# Side-chain swaps in a nanobody against a Stenotrophomonas ASCH domain protein

The starting design is a 119-residue nanobody (VHH) that sits mainly against the loops of its target, an ASCH domain-containing protein from Stenotrophomonas.

Target sequence: MDGHRALSRRPLSAQRQQRRAATQGKTMVATDANASALPILGFAEPVFAAGRNTSVRRGTRWLGVMRVRLQLADGQLSAALPLQTRLCRFDQLSDAELAFEHDPACRTRAGLLATLQRHYPGFAPGEWVTVCDFWLD

Starting nanobody: EVQLVESGGGLVQPGGSLTLSCAASGSISSFNLLAWYRQAPGKKRELVAGITINGRIVYMDSVKGRFTISRDNAKNSVYLQMNSLRAEDTAVYYCAASGFSRGEFREYWGQGTLVTVSS

Every structure and every verdict on binding here comes from computation, not measurement. Residues are numbered sequentially along each chain, without an antibody scheme.

The binder gathers around the target loop from Thr60 to Met66, using Asn32 and Leu33 of CDR1, framework Tyr37, Thr52 and Ile53 of CDR2, and Phe100 and Phe105 of CDR3. Its Val58 rests on target Leu87, and its Gly103 shares a backbone hydrogen bond with target Ala37. Each design is made from the best so far, called the parent.

## Thr52 to Lys

Does swapping Thr52 to Lys improve, impair or maintain binding? It is predicted to impair it severely. Thr52 lies against target Leu63 and Gly64, and with lysine the binder cannot be placed reliably. A long, charged chain probably fits poorly beside that leucine.

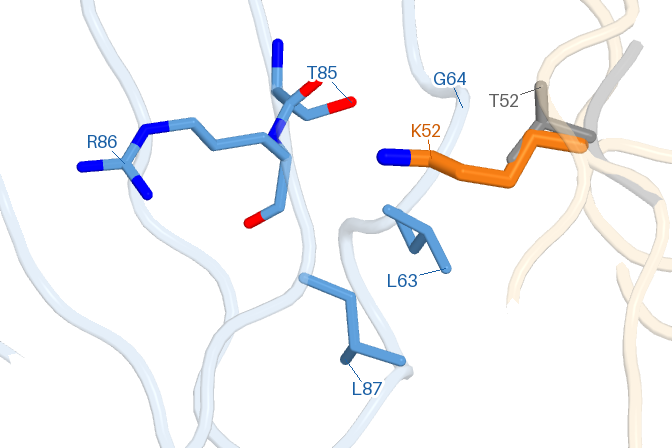
Thr52 to Lys, overlaid on the parent's pose near target Leu63 and Gly64, with the old side chain gray, the new one orange and target residues blue. Throughout, dashed lines are the polar contacts of just the one model drawn; the text follows the consensus of the predictions, so the two can differ.

## Phe105 to Tyr

Does the nanobody bind better with Phe105 to Tyr? Yes, it is predicted to, and this design becomes the parent. Both rings lean on target Arg61. The hydroxyl may suit the arginine's polar surroundings, but no new contact explains the gain.

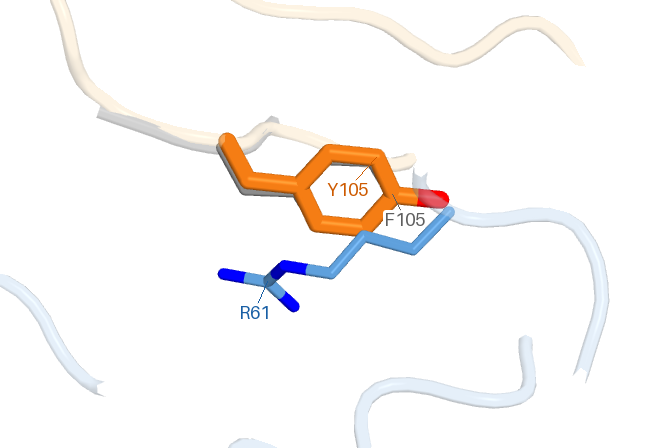
Phe105 to Tyr beside target Arg61, with the old binder overlaid on the new pose.

## Ile53 to Glu and Glu107 to Ile

Is it true that Ile53 to Glu with Glu107 to Ile leaves binding about equal? No, predicted binding is far worse. Ile53 touches target Met66, while Glu107 in CDR3 has no lasting partner, and the variant finds no convincing pose. Putting a charge against methionine is a plausible cause, though neither swap is tested alone.

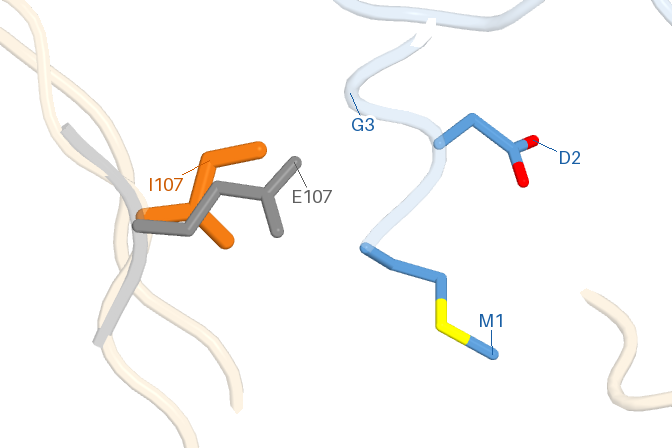
Glu107 to Ile, overlaid on the parent's pose near target Met1, Asp2 and Gly3.

## Asn32 to Gly and Tyr59 to Leu

What do Asn32 to Gly and Tyr59 to Leu do to binding? They are expected to impair it. Asn32 rests on target Gly64 and Val65, whereas glycine only grazes Leu63 and Gly64. In CDR2, position 59 loses its faint touch on target Trp128, and Asn54 comes off target Met66. Either swap could be responsible.

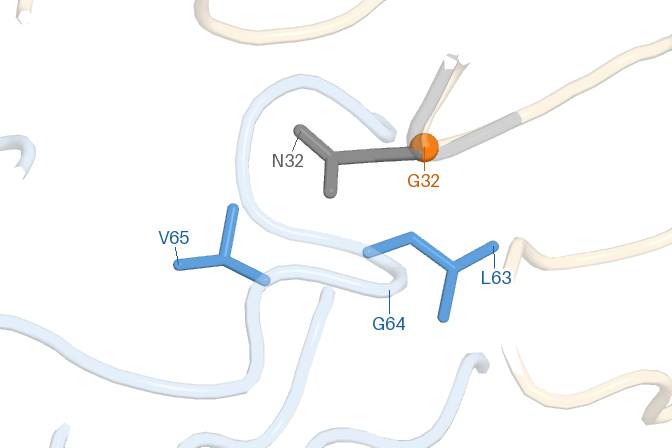
Asn32 to Gly beside target Leu63, Gly64 and Val65.

## Phe100 to Met

Is binding stronger with Phe100 to Met? No, it is computed to be much weaker. Methionine keeps the ring's target neighbors, Pro39, Trp62 and Val65, and adds Arg61, so the contacts alone do not explain the loss. A flat, rigid ring may fit against proline and tryptophan better than a flexible chain.

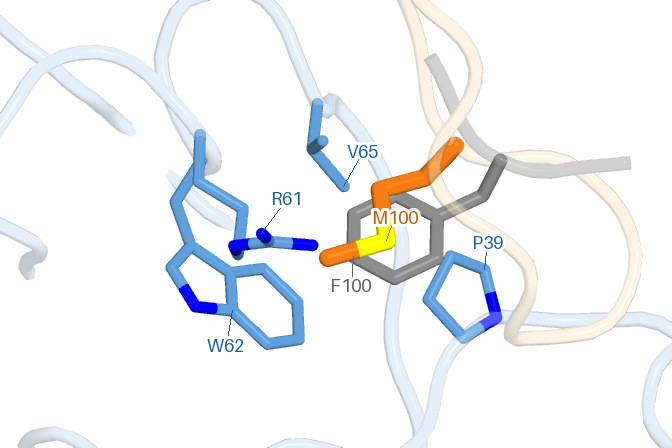
Phe100 to Met among target Pro39, Arg61, Trp62 and Val65.

## Asn32 to Val and Phe100 to Leu

A design with Asn32 to Val and Phe100 to Leu binds about like the parent: true or false? False, it is predicted to bind far worse. In the parent both positions meet target Val65, but the variant has no dependable pose. Losing the ring may hurt again, although its share cannot be separated from that of Asn32.

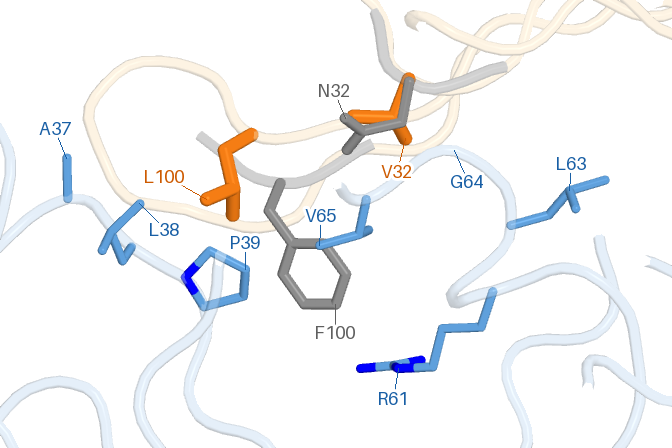
Phe100 to Leu and Asn32 to Val, overlaid on the parent's pose near target Pro39, Arg61, Gly64 and Val65.

## Glu104 to Arg

Will Glu104 to Arg help, hurt or make little difference? Predicted binding stays about level, and the parent stands. Neither side chain holds a contact with the target, which probably explains why this CDR3 position tolerates a reversed charge.

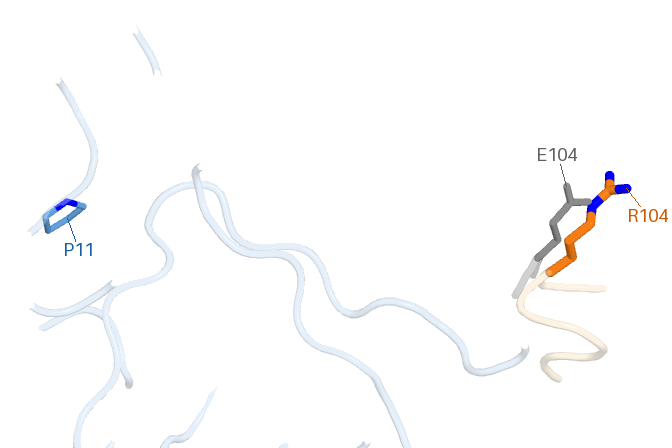
Glu104 to Arg, shown with target Pro11.

## Phe100 to Tyr

Does Phe100 to Tyr give a better binder? No, modelled binding is about the same, so Phe100 stays. Tyrosine keeps target Pro39, Trp62 and Val65 and adds packing and a hydrogen bond with Arg61. Set beside the methionine result, this suggests that the aromatic ring is what matters.

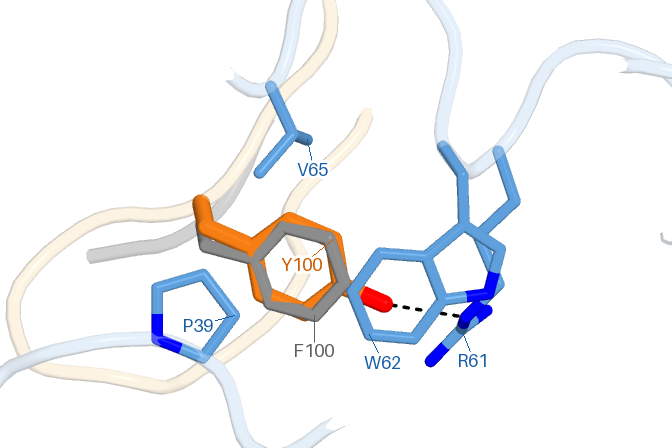
Phe100 to Tyr among target Pro39, Arg61, Trp62 and Val65.

## Val58 to Phe and Arg102 to Tyr

With Val58 to Phe and Arg102 to Tyr, do design and parent bind about equally? No, the design is predicted to bind better, and both swaps carry forward. Valine reaches only target Leu87, while phenylalanine spans Leu87 and Leu63. In CDR3, Arg102 brushes target Ser36 and Ala37, and tyrosine brushes only Ala37. Binder Tyr37 loses its hydrogen bond to target Thr60. Covering both leucines seems the likelier source of the gain, but that swap is not isolated.

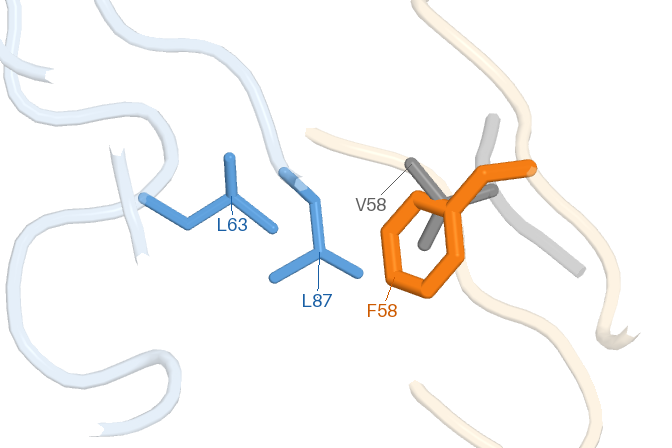
Val58 to Phe beside target Leu63 and Leu87.

## Thr52 to Tyr

Does Thr52 to Tyr raise, lower or preserve affinity? It lowers predicted affinity sharply. Tyrosine still meets target Leu63 but gives up Gly64. The ring is probably too bulky to sit this close to the loop.

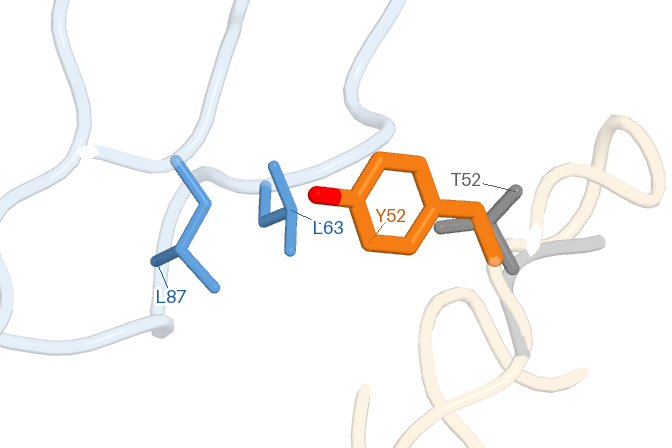
Thr52 to Tyr near target Leu63 and Leu87, with the old binder overlaid on the new pose.

## Asn32 to Asp

Does the nanobody hold on better with Asn32 to Asp? No, the prediction is far worse. Asn32 lies on target Gly64 and Val65 and hydrogen bonds to the Gly64 backbone, while the aspartate design has no trustworthy placement. Aspartate has nearly the same shape, so the likely trouble is its charge or the missing amide donor.

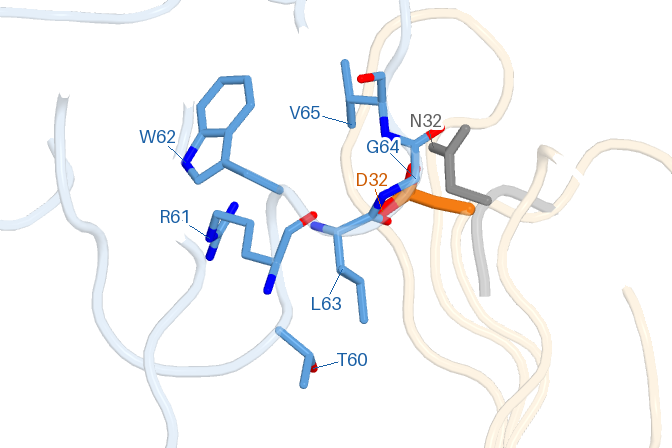
Asn32 to Asp, overlaid on the parent's pose along target Thr60 through Val65.

## Arg56 to Ser

Arg56 to Ser leaves binding about where it is: true or false? True by prediction, and the parent is kept. This CDR2 arginine only skims target Thr85 and Arg86, and serine makes no lasting contact, so there seems little to lose.

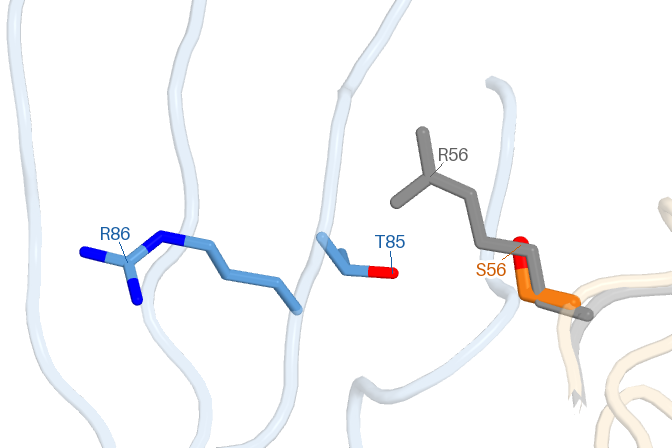
Arg56 to Ser near target Thr85 and Arg86.

## Asn54 to Thr and Gly103 to Arg

How does binding respond to Asn54 to Thr with Gly103 to Arg? It is expected to hold about steady, and neither swap is kept. Thr54 firms up a faint contact with target Met66, and binder Ile53 gains target Gly64. Arg103 trades the backbone bond with target Ala37 for one to the Ser36 backbone and lies on Ile40, but approaches the target's positively charged Arg69. Gains and costs may cancel.

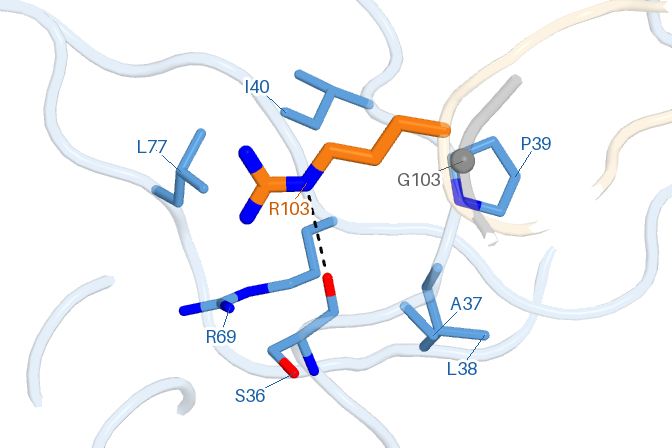
Gly103 to Arg near target Ser36, Ala37, Ile40 and Arg69.

## Asn32 to Trp and Thr52 to Ile

Do Asn32 to Trp and Thr52 to Ile strengthen binding? No, computed binding is far weaker. Tryptophan stays on target Gly64 and Val65 without the backbone hydrogen bond. Ile52 keeps target Leu63 but loses Gly64, and binder Leu33 slips off Leu63. Both swaps add bulk, and either might crowd the loop.

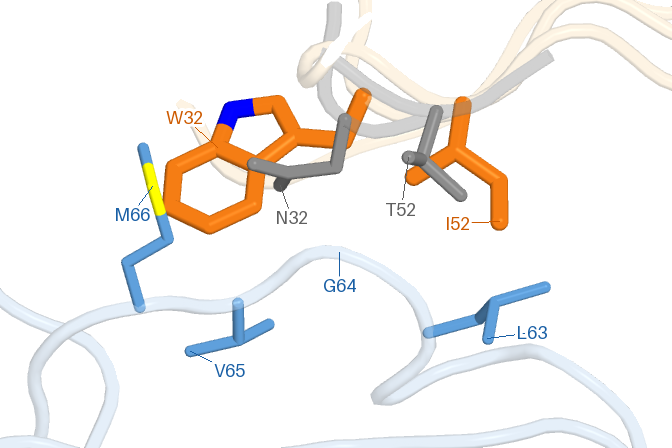
Asn32 to Trp and Thr52 to Ile along target Leu63 through Met66.

## Thr52 to Val

Is a design with Thr52 to Val about equal to the parent? No, it is predicted to bind better and becomes the parent. Valine keeps target Leu63, while contact with Gly64 passes to binder Ile53. Binder Asn32 and Leu33 let go of target Val65 and Leu63, respectively. Replacing a hydroxyl with a methyl probably suits the leucine without the extra bulk of lysine, tyrosine or isoleucine.

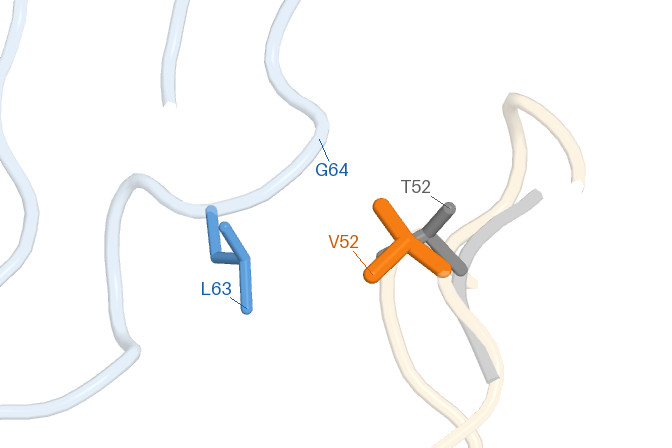
Thr52 to Val beside target Leu63 and Gly64, with the old binder overlaid on the new pose.

## Tyr102 to Met

Does Tyr102 to Met improve, impair or maintain binding? It is predicted to maintain it, and Tyr102 stays. Methionine settles onto target Ala37, which tyrosine only grazes, but this small contact apparently adds little.

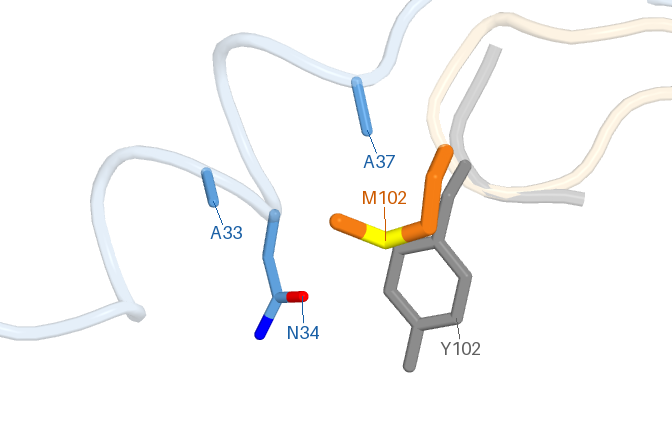
Tyr102 to Met near target Ala33, Asn34 and Ala37.

## Asn32 to Thr and Tyr105 to Gln

Is the binder better with Asn32 to Thr and Tyr105 to Gln? No, modelled binding is worse. Threonine touches target Gly64 but loses the hydrogen bond to its backbone. Glutamine stays against target Arg61 and adds a hydrogen bond there. The cost could come from the lost backbone bond, the lost ring or both.

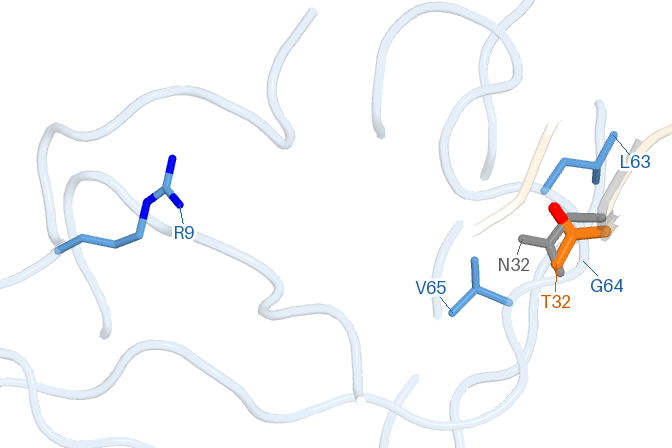
Asn32 to Thr near target Leu63, Gly64 and Val65.

## Glu104 to Thr

Is it true that Glu104 to Thr binds about as well as the parent? Yes, according to the prediction, and the parent remains. Neither residue engages the target steadily, just as with arginine here.

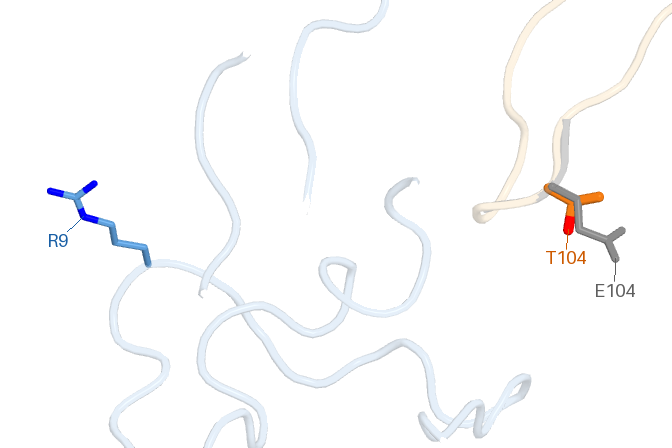
Glu104 to Thr, shown with target Arg9.

## What this target wants from a binder

The best design overall: EVQLVESGGGLVQPGGSLTLSCAASGSISSFNLLAWYRQAPGKKRELVAGIVINGRIFYMDSVKGRFTISRDNAKNSVYLQMNSLRAEDTAVYYCAASGFSYGEYREYWGQGTLVTVSS

It carries Thr52 to Val, Val58 to Phe, Arg102 to Tyr and Phe105 to Tyr. Its interface is modelled with confidence, and it is predicted to bind far better than the start.

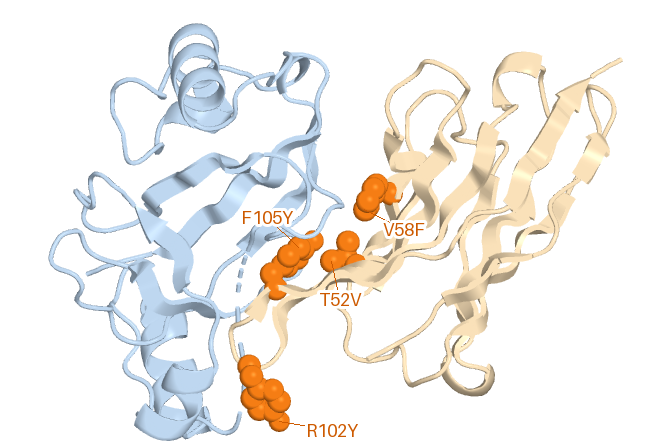
The whole final complex, with the target pale blue, the binder pale orange and side chains that differ from the start as orange spheres.

The predictions favor a close fit around the target loop from Thr60 to Val65. On the binder, that means asparagine at 32 to bond with the target's Gly64 backbone, a small nonpolar valine at 52 against Leu63, an aromatic ring at 100 among Pro39, Trp62 and Val65, and tyrosine at 105 on Arg61. Phenylalanine at 58, across target Leu63 and Leu87, also looks favorable, though it arrives only alongside Tyr102.

Binder positions 56, 102 and 104 tolerate the single swaps tried. The predictions disfavor long or bulky side chains at 52, aspartate at 32 and loss of the ring at 100, and less certainly any other replacement at 32 or a charge at 53.